Side-chain recognition in a minibinder designed against Bacillota Hsp90

The target was a protein from Bacillota annotated as the molecular chaperone Hsp90, possibly a single domain of it.

Target sequence: MNKEILNEVVEFTHELLKTPTCCQELKDVANEWLNAIGSENEKVMTEKYVAELKEDIMPIENLIAFADSKAGQDYFGEKTAKDIVVHSKEIQAQGAQYCDCPACAIVEKILKKCGEIK

The site combined a hydrophobic surface (M58, L63, F66, Y75, F76 and I84), an acidic patch (E25, E52, E55 and D56) and cysteine-bearing loops around C23 and C99. The binder had 63 residues in two helices and met the target mainly through the first.

Starting binder sequence: PSLEELRNMRFYIYYEIYILKRWIKTGSKEEAEYYRKKIKILKKILKIVEKMEREERERERQQ

Backbone model:
Amino acid sequence: MNKEILNEVVEFTHELLKTPTCCQELKDVANEWLNAIGSENEKVMTEKYVAELKEDIMPIENLIAFADSKAGQDYFGEKTAKDIVVHSKEIQAQGAQYCDCPACAIVEKILKKCGEIK
Amino acid sequence: PSLEELRNMRFYIYYEIYILKRWIKTGSKEEAEYYRKKIKILKKILKIVEKMEREERERERQQ
Repeated sequence: MNKEILNEVVEFTHELLKTPTCCQELKDVANEWLNAIGSENEKVMTEKYVAELKEDIMPIENLIAFADSKAGQDYFGEKTAKDIVVHSKEIQAQGAQYCDCPACAIVEKILKKCGEIK
Repeated sequence: PSLEELRNMRFYIYYEIYILKRWIKTGSKEEAEYYRKKIKILKKILKIVEKMEREERERERQQ
């Protein structure tokens, strides 16, 4: 990862750490990565960070499938689940590949900057 | 539950908190109060699910 890309990913990572929807496990891995920059562990921790980001980001079709399923209706309630499906299909039609929550939005930016997703 | 199932539960709890916060901004006073109460409950559930996820990850690591 070149220096300019690294600096941008660091900036996005600090934004991710401030995000209300970022889970603690991702925050822990992000902090480990930040602490590893410039050390012999940087490459290994970058691979770990990217893997965690890929596991945490929610493809928009998975959100739709869950909210449109019986399990999703039981979880959210029928009205909320239907509203989520409508909202998610609208942003999908506008080009969204992933969930629009703040954490996923930042994770998408990081993964694109790293060249891990298109 | 599996590690994958726990991660999905965590995601959907986070997502519901996010969407309810959006709806507070456009809801009636009564709807907003209902959403705030639900968010408080979801935050408690989230802590439980996150603990379960950590424990399940530890179990898989030890196997």

All structures and binding effects described here were computed, and none was measured. Each variant was compared with the parent sequence, meaning the best design up to that point.

E16L/K21Q/I45L left predicted binding unchanged. Leucine at binder position 16 lay against the target's F76, as glutamate had, while binder positions 21 and 45 made no lasting contact before or after. The substitutions were not kept.

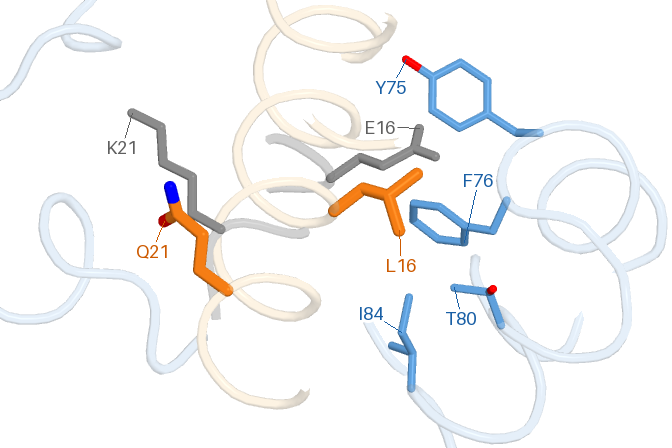
E16L and K21Q near target Y75, F76, T80 and I84, with old side chains in gray, new ones in orange and target residues in blue. Each close-up shows one of several predicted models, with close polar atoms joined by dashes; the description keeps to bonds found in a majority of the models.

Y12N/W23R ranked far worse and was discarded. The binder's Y12 had rested among the target's M58, L63, F66, Y75 and F76, and its W23 against T80 and D83. Two aromatic rings gave way to polar groups at once, and the variant could not be placed reliably on the target.

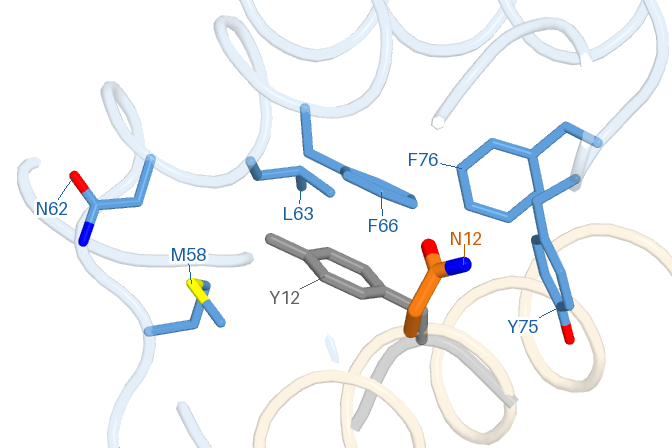
Y12N, with the variant laid onto the parent's pose, among target M58, L63, F66, Y75 and F76.

R10Y/Y12D was also expected to be a much weaker binder, and had no dependable bound model. It removed the arginine that touched the target's C23 and formed a salt bridge with D56, and it put a carboxylate where a ring had met the hydrophobic surface. Either could have been costly, and the parent stayed.

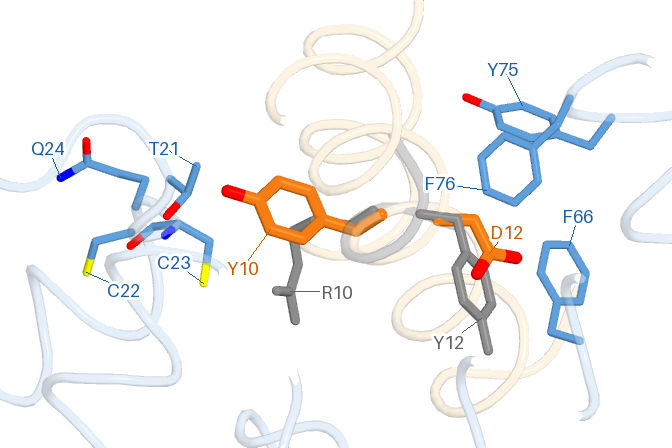
R10Y and Y12D, with the variant laid onto the parent's pose, near target C23, F66, Y75 and F76.

R10K/E53T improved predicted binding and became the parent sequence. Lysine at binder position 10 paired with the target's E25, giving up the arginine's contacts with C23 and D56. On the second helix, the binder's E53 had sat close to that same E25, whereas threonine only grazed it. Relief of repulsion between like charges was a plausible cause, although neither substitution was tested alone.

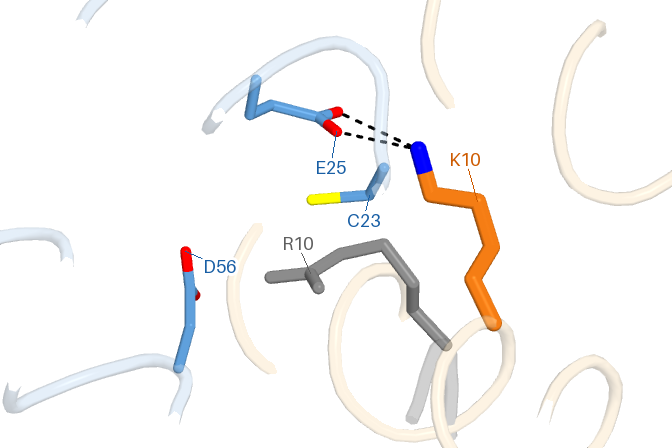
R10K beside target C23, E25 and D56.

W23R ranked worse and was not adopted. The tryptophan, near the end of the first helix, had leaned on the target's D83 and I84. Arginine gained a hydrogen bond to T80 and a salt bridge with D83, but approached the target's positively charged K79, and the binder's I19 lost its contact with target H87. In this setting, the polar gains apparently did not repay the losses.

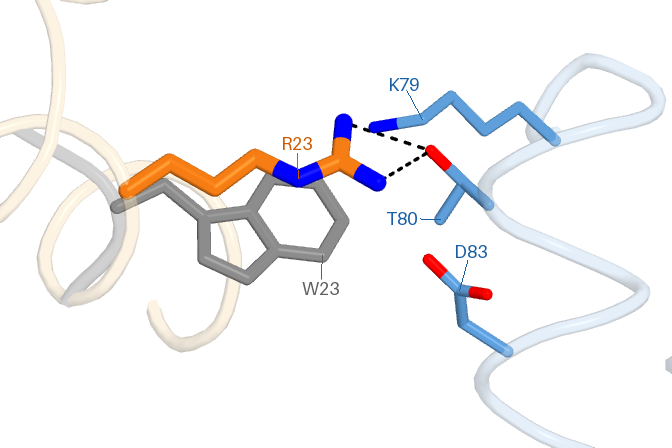
W23R, with the old binder laid onto the new pose, near target K79, T80 and D83.

Predicted binding fell sharply with Y18E, which was rejected. The binder's tyrosine had covered the target's D100, C101 and P102 and made a hydrogen bond to D100. The variant's position on the target was uncertain, but glutamate would have removed the flat ring and brought a negative charge toward an aspartate.

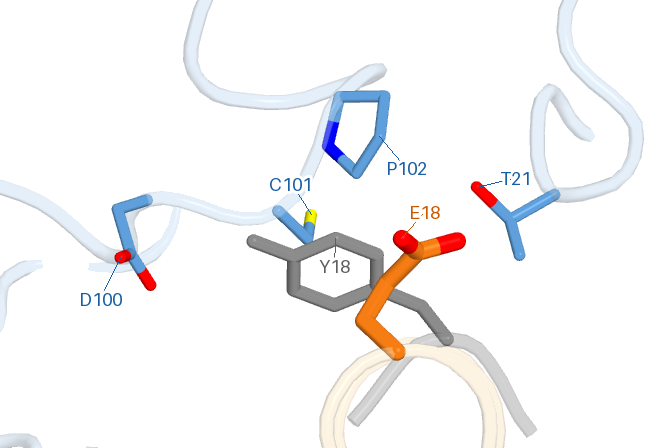
Y18E beside target T21, D100, C101 and P102.

E4H/R7N/F11Y was expected to hurt and was set aside. The binder's R7 had formed salt bridges with the target's E52, E55 and D56, whereas the short, neutral asparagine merely brushed E25. Tyrosine at binder position 11 kept the contacts with target M58 and C99 but lost C104, and position 4 stayed clear of the target. Both the lost charge and the added hydroxyl may have contributed.

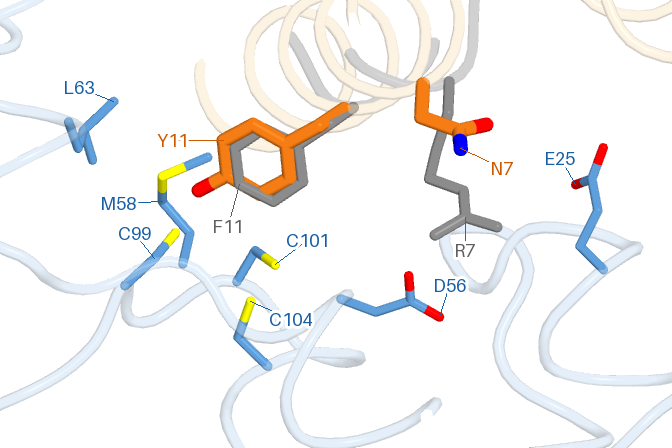
R7N and F11Y near target E25, D56, M58, C99 and C104.

R22P ranked far worse, with no trustworthy model of the complex, and was dropped. The binder's arginine had made a hydrogen bond to the target's H87 and a salt bridge with D100. Proline could supply neither, and it also lacks the backbone amide hydrogen that a helix relies on.

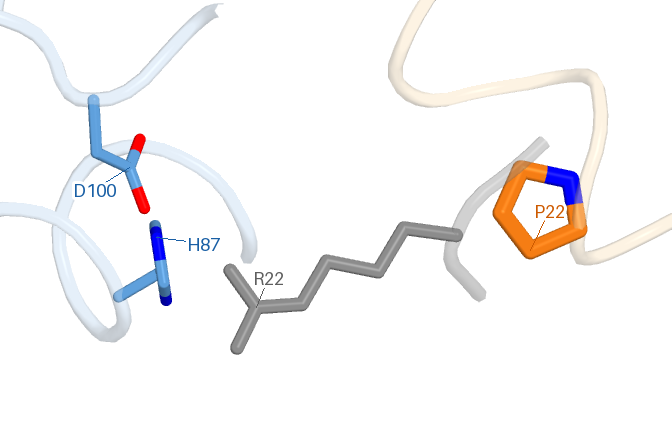
R22P near target H87 and D100.

With R22E, predicted binding was about the same, and the parent was retained. Glutamate made no persistent target contact, and the binder's Y18 lost its hydrogen bond to target D100. These polar links therefore seemed dispensable, which suggested that proline had done its damage through the helical backbone.

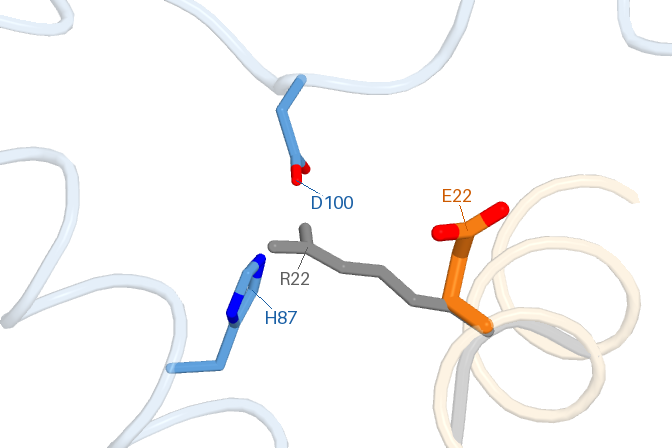
R22E near target H87 and D100.

Y12W was expected neither to help nor to hurt, and was not kept. The larger ring retained the tyrosine's contacts with the target's M58, F66, Y75 and F76 and also reached L63, while the binder's F11 lost touch with target C99. The surface appeared to accept extra bulk without rewarding it.

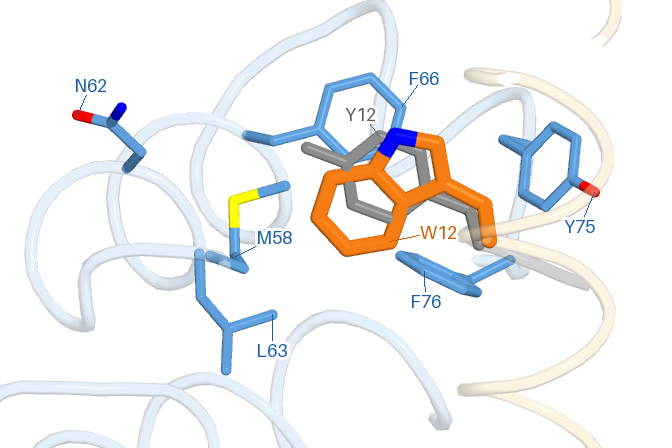
Y12W among target M58, L63, F66, Y75 and F76.

R7K/W23Y reduced predicted binding and was passed over. Lysine preserved the salt bridges with the target's E52, E55 and D56. Tyrosine exchanged the tryptophan's packing against target D83 and I84 for a hydrogen bond to D83, and the binder's E16 and K38 both lost target T80. The visible losses clustered around position 23, but a cost from the lysine could not be excluded.

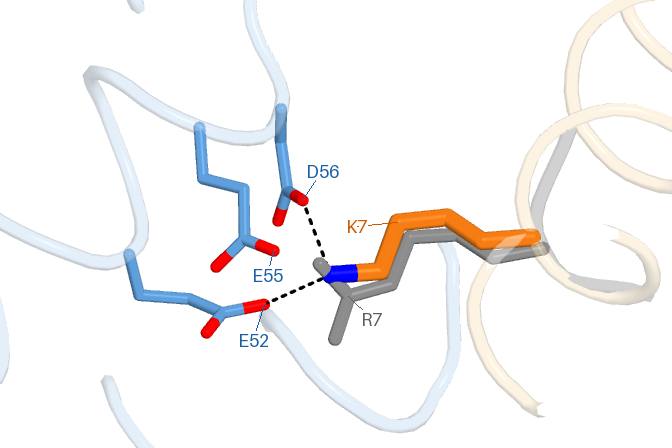
R7K facing target E52, E55 and D56.

I13M ranked level with the parent, which remained in place. The binder's isoleucine had made a backbone hydrogen bond to the target's Y75, and methionine only skimmed that residue, so this contact probably contributed little.

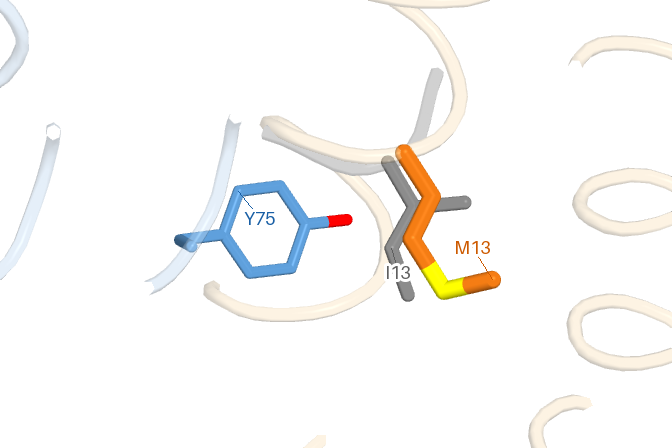
I13M beside target Y75.

K10R/E16Y/R57K was expected to be a stronger binder and became the parent sequence. The restored arginine touched the target's C23 and bridged both E25 and D56, and lysine at binder position 57 paired with E52 as well as E25. Where glutamate had met target F76 and T80, the new Y16 lay against Y75 and F76 and made a hydrogen bond to the F76 backbone, while the binder's Y12 gave up its packing on those rings. An aromatic face with a polar tip plausibly suited this edge, but the credit belonged to the substitutions jointly.

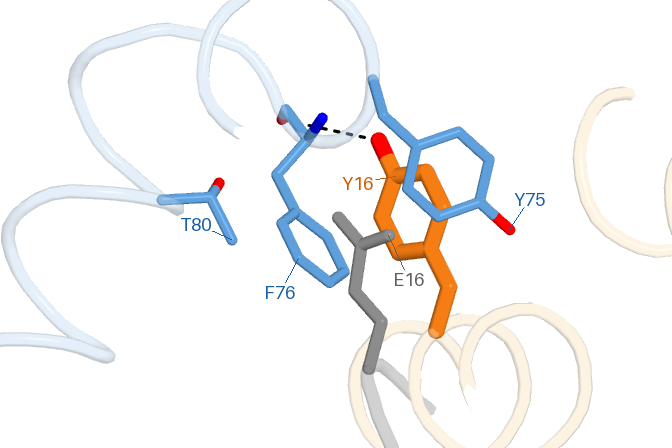
E16Y against target Y75, F76 and T80.

R7Y/F11I/K57R greatly reduced predicted binding and was discarded, with no convincing bound arrangement. Tyrosine removed a positive charge from the acidic patch, and isoleucine replaced a ring that had fitted among the target's M58, C99, C101 and C104. Arginine at binder position 57 had served in earlier parents, making the other two substitutions the likelier causes.

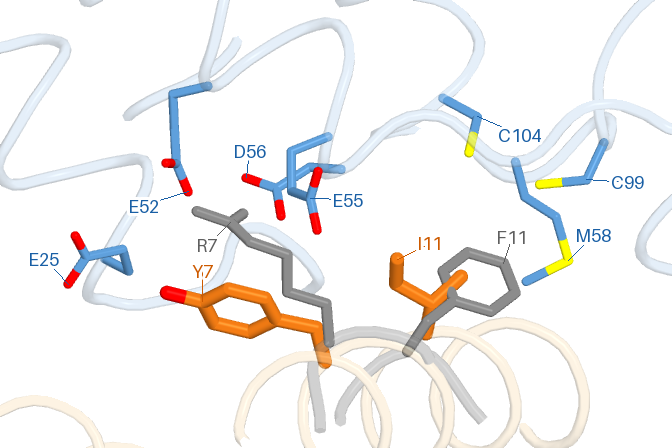
R7Y and F11I near target E52, E55, D56, M58, C99 and C104.

W23R, applied to the current parent, ranked better and was carried forward. Here the tryptophan had touched only the target's T80. Arginine kept that contact and added a hydrogen bond to it, and the binder's I19 also came to rest on T80. The reversal of the earlier result may have arisen because the tryptophan no longer had contacts with target D83 and I84 to lose, and no close approach to K79 appeared.

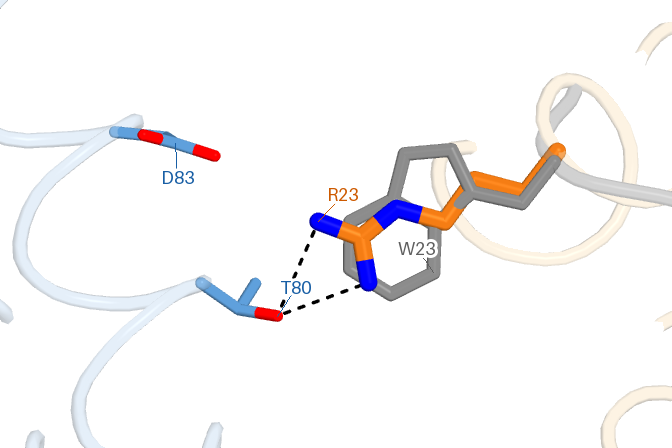
W23R near target T80 and D83.

F11M/Y14R was expected to hurt badly and was rejected. Methionine settled against the target's D56, I57 and M58, abandoning C99, C101 and C104. The binder's Y14 had lain along target T21, C22 and C23 with a hydrogen bond to the Q24 backbone. Arginine instead bonded to the T21 backbone and paired with D56, which the binder's R7 lost. The new polar contacts seemed a poor trade for rings against the cysteine-bearing loops.

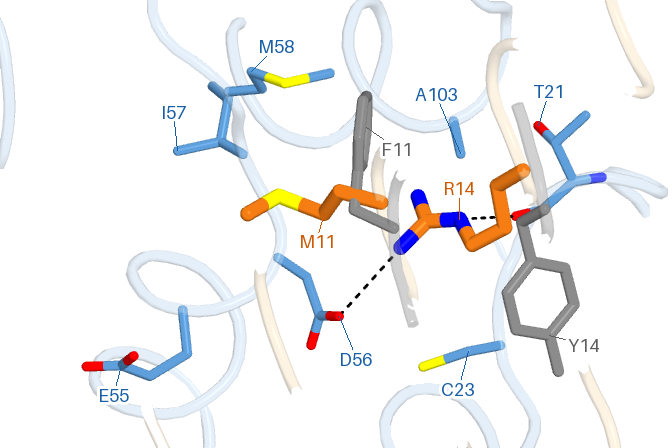
F11M and Y14R near target T21, C23, D56, I57 and M58.

Y14M/Y15F/Y16I ranked far worse and was not kept. The three binder tyrosines had spanned the site: Y14 on the target's T21 to C23, Y15 against L63, F76, I84, C99 and C101, and Y16 on Y75 and F76. All the replacements were hydrophobic, yet no reliable complex emerged, suggesting that ring shape or hydroxyl groups mattered somewhere in this stretch.

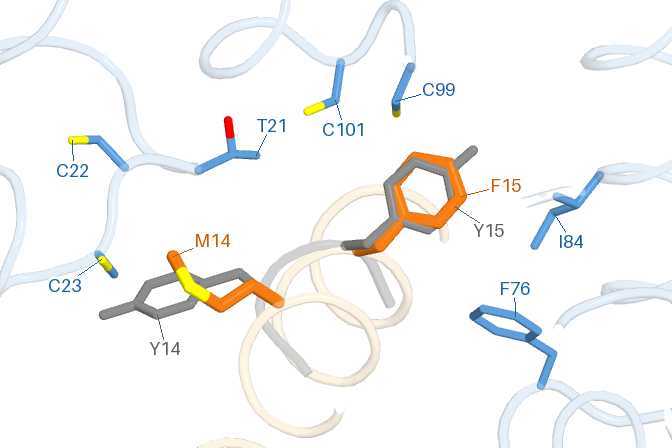
Y14M and Y15F near target T21, C22, C23, F76, I84, C99 and C101.

Y12N/Y34E left predicted binding essentially unchanged, and the parent stood. Asparagine lost the target's M58 and L63 but touched F66, Y75 and F76 and kept the backbone hydrogen bond to Y75. Binder position 34 had no stable contact either way, and the binder's R23 came near target K79 without an evident net cost. Y12N had earlier accompanied a large loss, so the binder's Y16, now covering the same target rings, may have made Y12 less necessary.

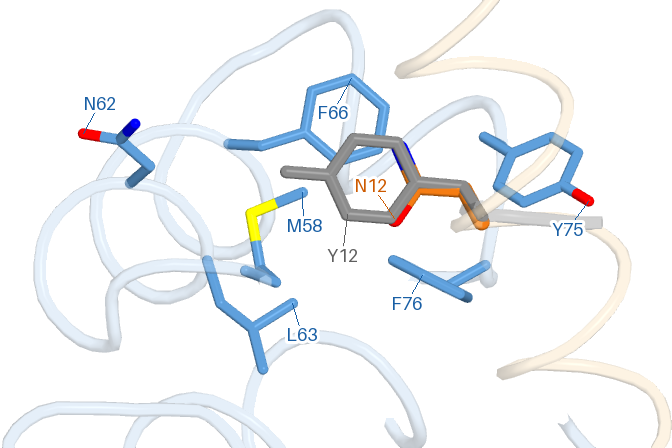
Y12N among target M58, L63, F66, Y75 and F76.

The best design overall differed from the start by E16Y/W23R/E53T/R57K. It ranked far better than the starting binder, and its interface was predicted with confidence.

Final binder sequence: PSLEELRNMRFYIYYYIYILKRRIKTGSKEEAEYYRKKIKILKKILKIVEKMTREEKERERQQ

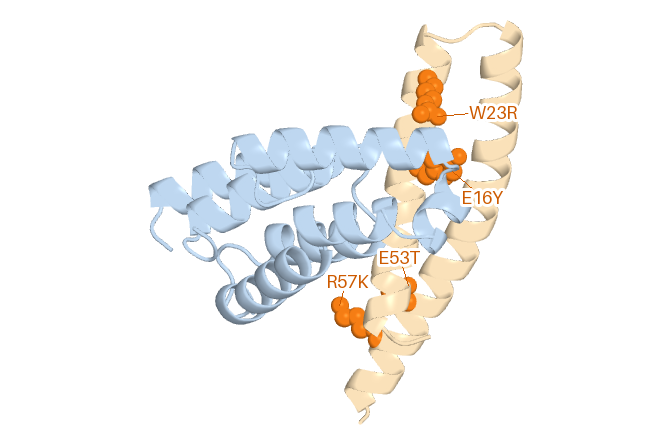
The final complex, with the target in pale blue, the binder in pale orange and the side chains that differ from the start as orange spheres.

For this target, the predictions favored a helix presenting aromatic rings at binder positions 11, 14, 15, 16 and 18: F11 and Y15 toward the cysteines around target C99, Y14 along T21 to C23, Y16 on Y75 and F76, and Y18 against P102. Of these, only Y18 was changed on its own, so the others were supported in combination. The predictions also favored positive side chains at binder positions 7, 10 and 57 facing the acidic patch, with a neutral residue at 53. Binder position 12 accepted tryptophan in one parent and asparagine in a later one, while arginine at 23 was expected to help only after the other improvements were in place. The changes to avoid, on this computed evidence, were proline at 22, glutamate at 18 and combinations that stripped away the central rings or the charge at 7.